# Minibinder design against a Bacillus thuringiensis transglutaminase

The starting design is a 93-residue minibinder that sets a sheet, a loop and a helix against protein-glutamine gamma-glutamyltransferase from Bacillus thuringiensis subsp. konkukian. All structures and binding outcomes here are computed predictions, and none comes from an experiment.

Target sequence: MIVIGRSIVHPYITNEYEPFAAEKQQILSIMAGNQEIYSFRTSDELSFDLNLRVNIITSALELFQSGFQFRTFQQSFCNPQYWKRTSLGGFELLPNIPPSIAIQDIFKNGKLYGTECATAMIIIFYKALLSLYEKETFNRLFANLLLYTWDYDQDLKLITKTGGDLVPGDLVYFKNPQVNPATIEWQGENTIYLGNFFFYGHGVGVKTKEEIIYALNERRVPYAFISAFLTDTITRIDSRLMSYHASPSTPQTSIGFIPIRDDAIVATVGNTTTVY

Starting binder sequence: MVEEKIYKLLESKNRIYYLIVELYGKYYSTRLRIYDKKTKKYSYIYLYPYLKDPKLVVKMFLYNVKADSAEEKIELAKALAEKVKEVFKELKK

The binder's strands lie along the target from Y17 to Q26. Its loop from Y48 to K52 crosses the target helix bearing I57, L61 and Q65. Its helix rests L56, M60 and Y63 on a hydrophobic patch formed by target F64, F197, F198 and V206. Each variant is compared with the parent sequence, meaning the best design so far.

1. Y46M and Y50M replace binder tyrosines that lie against target A22 and Q26, and target E62, respectively. Introduced together, they improve predicted affinity, and the variant becomes the parent sequence. M46 adds target E23, M50 shifts to target T58, and their backbone hydrogen bonds to target N196 and Q65 persist. Flexible methionine may fit these helical surfaces better, though neither edit is tested alone.

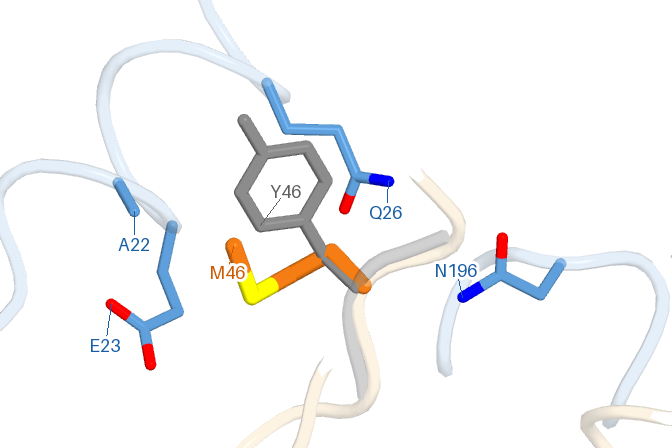
Binder edit Y46M near target A22, E23, Q26 and N196, with the old side chain gray, the new one orange and target residues blue. Here and below, any dashes link polar atoms that lie close in one sampled model; a bond that most other predictions lack is treated as absent in the text.

2. M50L, D53P and L56E alter the binder's loop and helix, where M50 meets target T58 and Q65, D53 grazes target Q65, and L56 covers target F64 and V206. Our model suggests that the edits severely hinder recognition, and they are dropped. No reliable bound arrangement emerges. A charge on the hydrophobic patch is a plausible cause, as is proline constraining the loop.

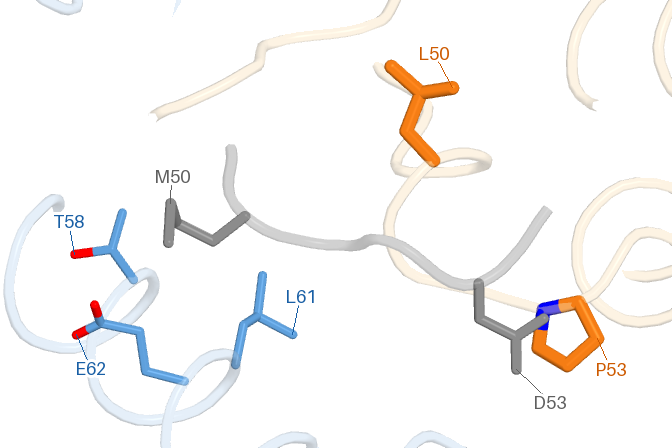
Binder edits M50L and D53P, overlaid on the parent pose near target T58, L61 and E62.

3. Y24S, Y48N and M50K substitute polar side chains. Binder Y24 touches target P19 and F20, Y48 reaches target E23, Q26, I27, I57, P168 and L194, and M50 rests on target T58. These edits greatly weaken predicted binding, so the parent sequence stands. The binder cannot be placed with confidence, perhaps because so much nonpolar surface disappears at once.

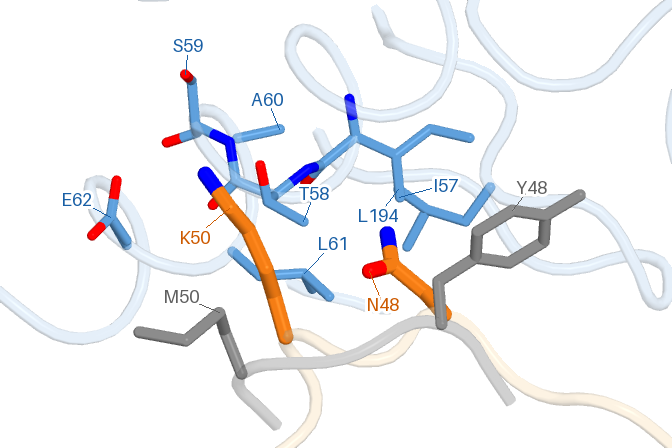
Binder edits Y48N and M50K, overlaid on the parent pose near target I57 through E62 and L194.

4. Y27T, Y48H and L56V shrink the binder residues on target F20, around target I57, and on target F64 and V206, respectively. The predicted effect on binding is strongly negative, and none is kept. T27 loses steady contact, H48 moves toward target F20, T58 and L61, and V56 keeps the same partners. Binder Y24 also leaves target F20, and M46 leaves target E23 and Q26, suggesting a loosened sheet interface.

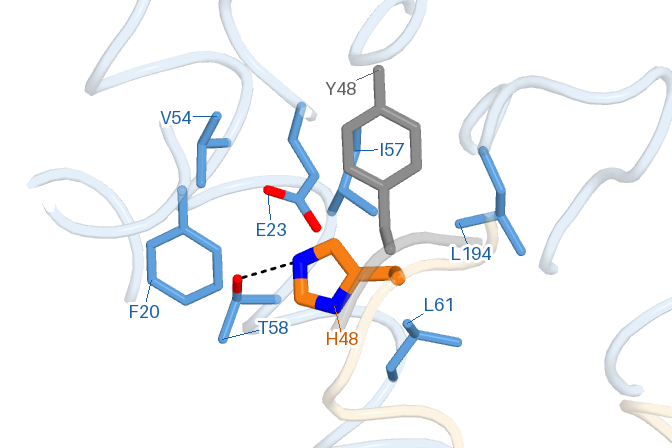
Binder edit Y48H among target F20, E23, I57, T58, L61 and L194.

5. V2E and L47G change marginal contacts: binder V2 brushes target Y17 and E18, and L47 brushes target E23 and N196. The computed call is that binding is flat, and the parent sequence stays. Neither new residue holds a contact, while binder Y48 trades target E23, Q26 and I57 for target G195. The replaced side chains probably contribute little.

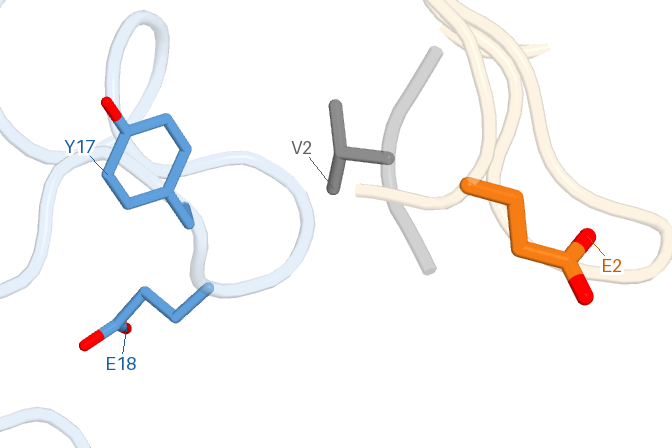
Binder edit V2E beside target Y17 and E18.

6. M60V and Y63N fall in the binder helix. Both old residues touch target F198, and Y63 also lies against target F197 and T208 and hydrogen-bonds to target E210. In the modelled complex, this variant sharply reduces affinity and is set aside. Both new residues reach only target F198, so shorter side chains likely leave the aromatic patch poorly covered.

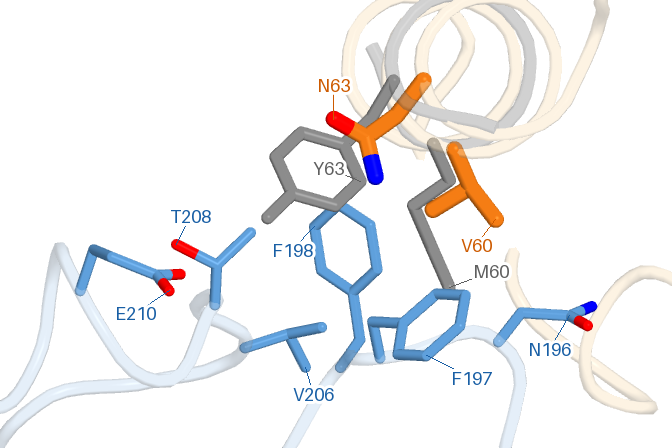
Binder edits Y63N and M60V facing target F197, F198, T208 and E210.

7. K26R, K52T and N64L alter polar contacts. Binder K26 pairs with target E62, K52 touches target Q65, and N64 hydrogen-bonds to the backbone of target N196. Together they give a badly compromised predicted affinity and are discarded. R26 keeps the salt bridge but nears target K127, T52 retains only its backbone bond, and L64 touches target N196 without bonding. Binder Y63 also leaves target F197. The lost hydrogen bond and charge repulsion could both contribute.

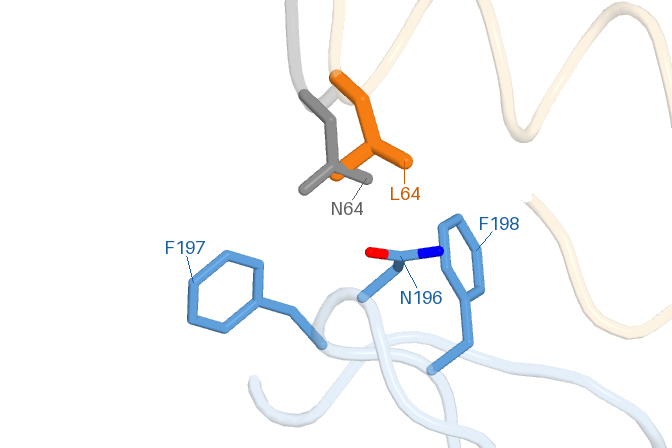
Binder edit N64L beside target N196, F197 and F198.

8. K8Y, L47G and Y48F change a binder lysine with no steady contact, the marginal leucine, and the tyrosine that hydrogen-bonds to target Q26. Our model suggests that they enhance recognition, and all three enter the parent sequence. Y8 and G47 make no lasting contact, but F48 settles against target L61, L194, G195, N196 and F198, while binder P49 takes up target I57. Losing the hydroxyl, perhaps helped by glycine's flexibility, may let the ring occupy this largely nonpolar site.

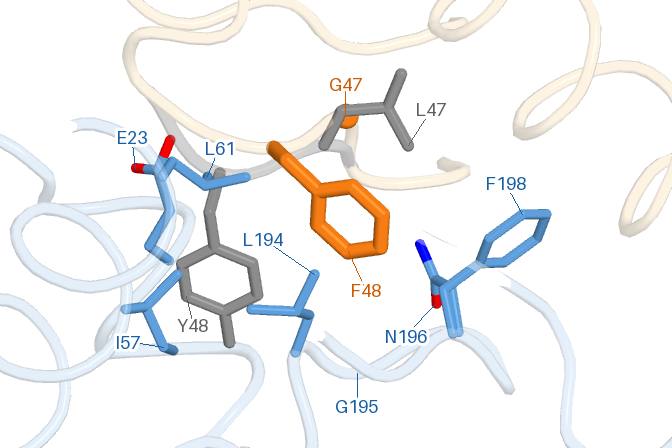
Binder edits Y48F and L47G near target I57, L61, L194, G195, N196 and F198.

9. V2E and R15K replace binder V2, now against target Y17 and P19, and R15, which has no steady partner. The pair leaves predicted binding about as it is and is not adopted. Neither new residue engages the target, so the valine's contacts appear dispensable.

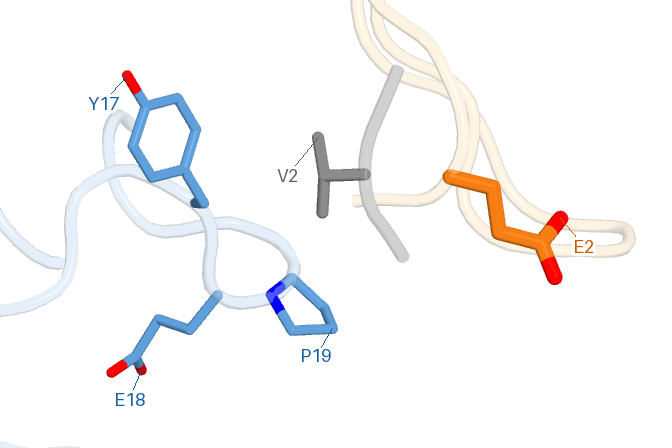
Binder edit V2E beside target Y17, E18 and P19.

10. Y8P, M50Y and D68E involve one interface residue, binder M50 on target T58. The computed effect on binding is neutral, leaving the parent sequence unchanged. Y50 returns to target E62 and keeps the backbone bond to target Q65. Binder Y24 and Y27 gain contacts, while F48 loses target L61. Position 50 seems to accept either side chain.

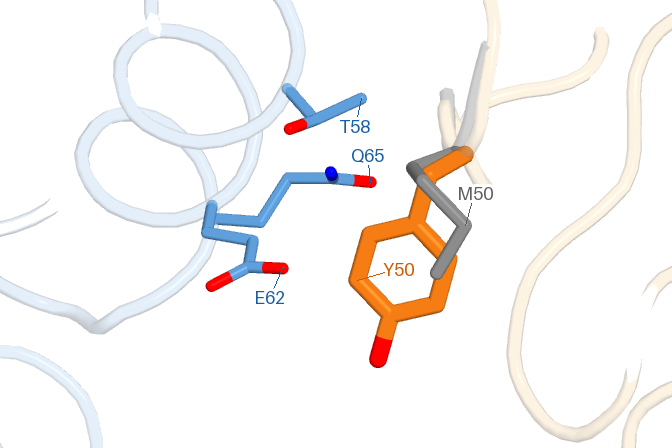
Binder edit M50Y near target T58, E62 and Q65.

11. V2I, M46Y and F48N change the binder residues on target Y17 and P19, on target A22, E23 and Q26, and in the nonpolar site around target L194. The prediction is that binding is down, and the variant is dropped. I2 loses target P19, Y46 loses target E23, and N48 exchanges the ring's packing for a hydrogen bond to the backbone of target L194. Reduced packing is a likely cause, but no edit is isolated.

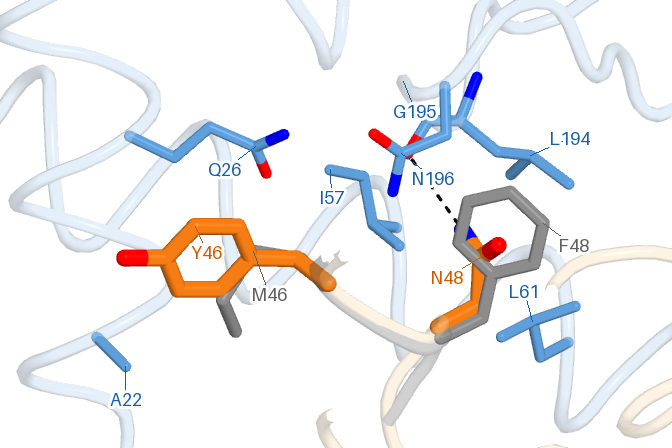
Binder edits M46Y and F48N near target A22, Q26, L61, L194 and N196.

12. L23K and F48N replace a binder leucine without steady contact and the same ring beside target L194. In the modelled complex, the variant is roughly affinity-neutral and is not carried forward. K23 finds no partner, and N48 rests against target L61 and L194. The ring thus seems replaceable here, which casts suspicion on the other edits in variant 11.

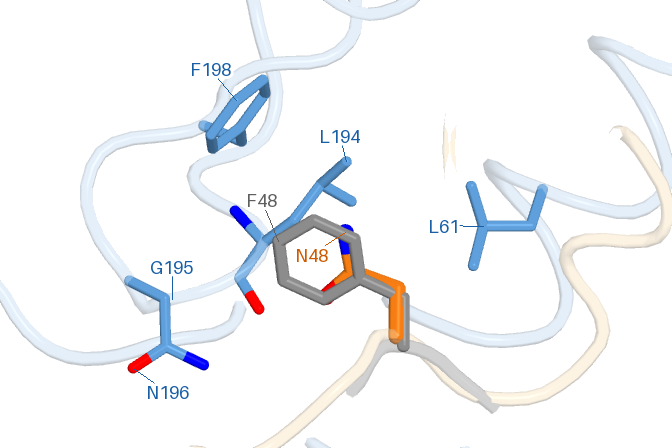
Binder edit F48N among target L61, L194, G195, N196 and F198.

13. F48Y, D53L and M60F modify the binder's ring beside target L194, its light contact with target Q65, and its methionine on target F198. They give a much lower predicted affinity and are rejected. Y48 bonds to the backbone of target G195, L53 meets target F64 and Q65, and F60 stays on target F198. Binder Y63 and N64 lose their hydrogen bonds to target E210 and N196, possibly because the bulkier F60 displaces the helix.

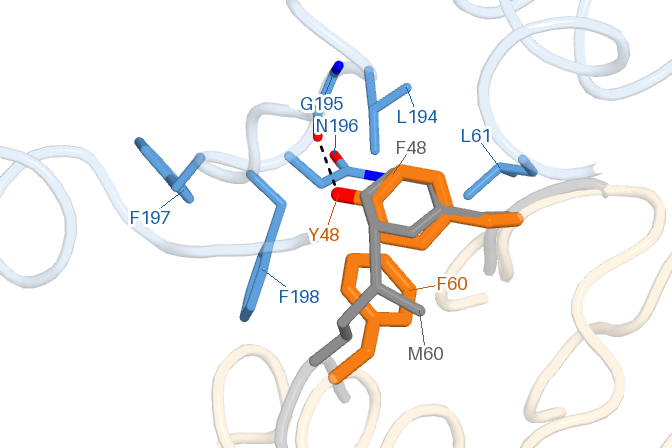
Binder edits F48Y and M60F near target L194, G195, N196 and F198.

14. V2E and R15K return with K52L. Binder V2 touches target Y17 and P19, R15 has no steady contact, and K52 bonds through its backbone to target Q65. Our model suggests enhanced recognition, making this the parent sequence. L52 keeps that bond, E2 and K15 lack partners, binder M1 packs and pairs backbones with target Y17, and F48 gains target V206. Comparison with variant 9 points to K52L, at least in this combination, though its own contacts do not explain the gain.

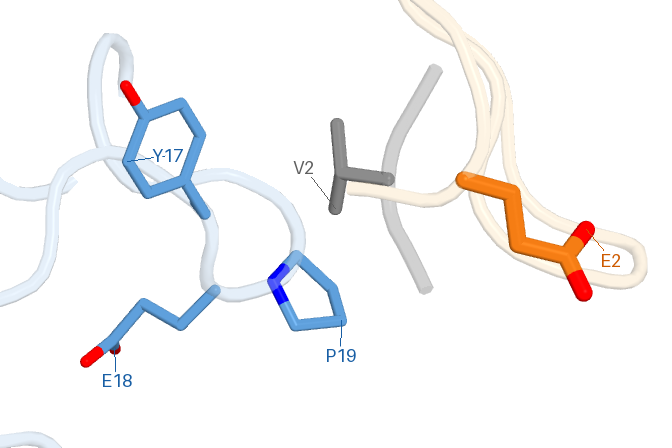
Binder edit V2E with target Y17, E18 and P19.

15. M46P and F48N replace binder M46, on target A22 and Q26, and F48, on target L61, L194, F198 and V206. The edits weaken predicted binding and are not kept. P46 retains the backbone bond to target N196 but loses target A22, and N48 has no stable contact. Thinner packing at both positions may be responsible, and proline may also strain the strand.

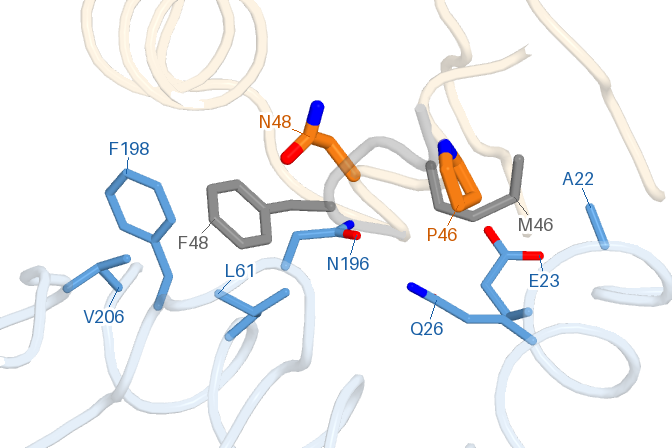
Binder edits M46P and F48N near target A22, Q26, L61, N196, F198 and V206.

16. M46Y, Y63H and K66E change binder M46 on target A22 and Q26, Y63 on the target's aromatic patch, and K66, which lacks steady contact. The predicted effect on binding is negative, so the parent sequence holds. Y46 keeps the same partners and E66 gains none. H63 still touches target F197 and F198 but loses target T208 and E210, suggesting that tyrosine's reach matters.

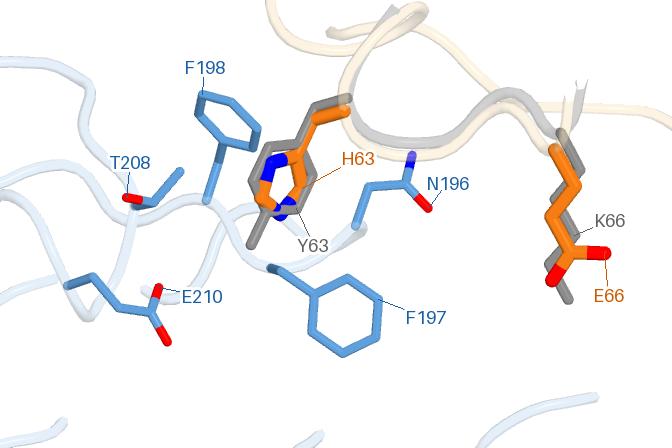
Binder edits Y63H and K66E with target F197, F198, T208 and E210.

The best design overall is variant 14, carrying V2E, K8Y, R15K, Y46M, L47G, Y48F, Y50M and K52L. It is predicted to bind far better than the start, with a confidently modelled interface.

Final binder sequence: MEEEKIYYLLESKNKIYYLIVELYGKYYSTRLRIYDKKTKKYSYIMGFPMLLDPKLVVKMFLYNVKADSAEEKIELAKALAEKVKEVFKELKK

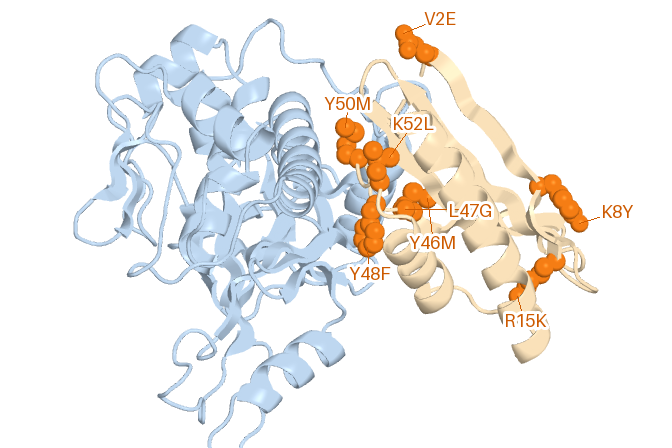
The final complex, with the target pale blue, the binder pale orange and side chains that differ from the start as orange spheres.

The predictions favor a binder helix that covers target F64, F197, F198 and V206 with L56, M60 and Y63, edged by polar links from binder K59, Y63 and N64 to target E211, E210 and N196. On the binder's sheet, they favor keeping Y24 and Y27 near target P19 and F20, with methionine at 46. In its loop, they favor phenylalanine at 48 after a glycine, methionine or tyrosine at 50, and leucine at 52, with the backbone bonds to target Q65 intact. Asparagine at 48 is tolerated only in a variant that retains M46, while binder positions 2, 8 and 15 look permissive.

Because the edits come in groups, the warnings are inferences. The predictions argue against placing charge on the target's hydrophobic patch, stripping several binder aromatics together, shortening binder Y63, swapping binder M60 for a smaller or bulkier residue, or giving up the hydrogen bond from binder N64 to target N196.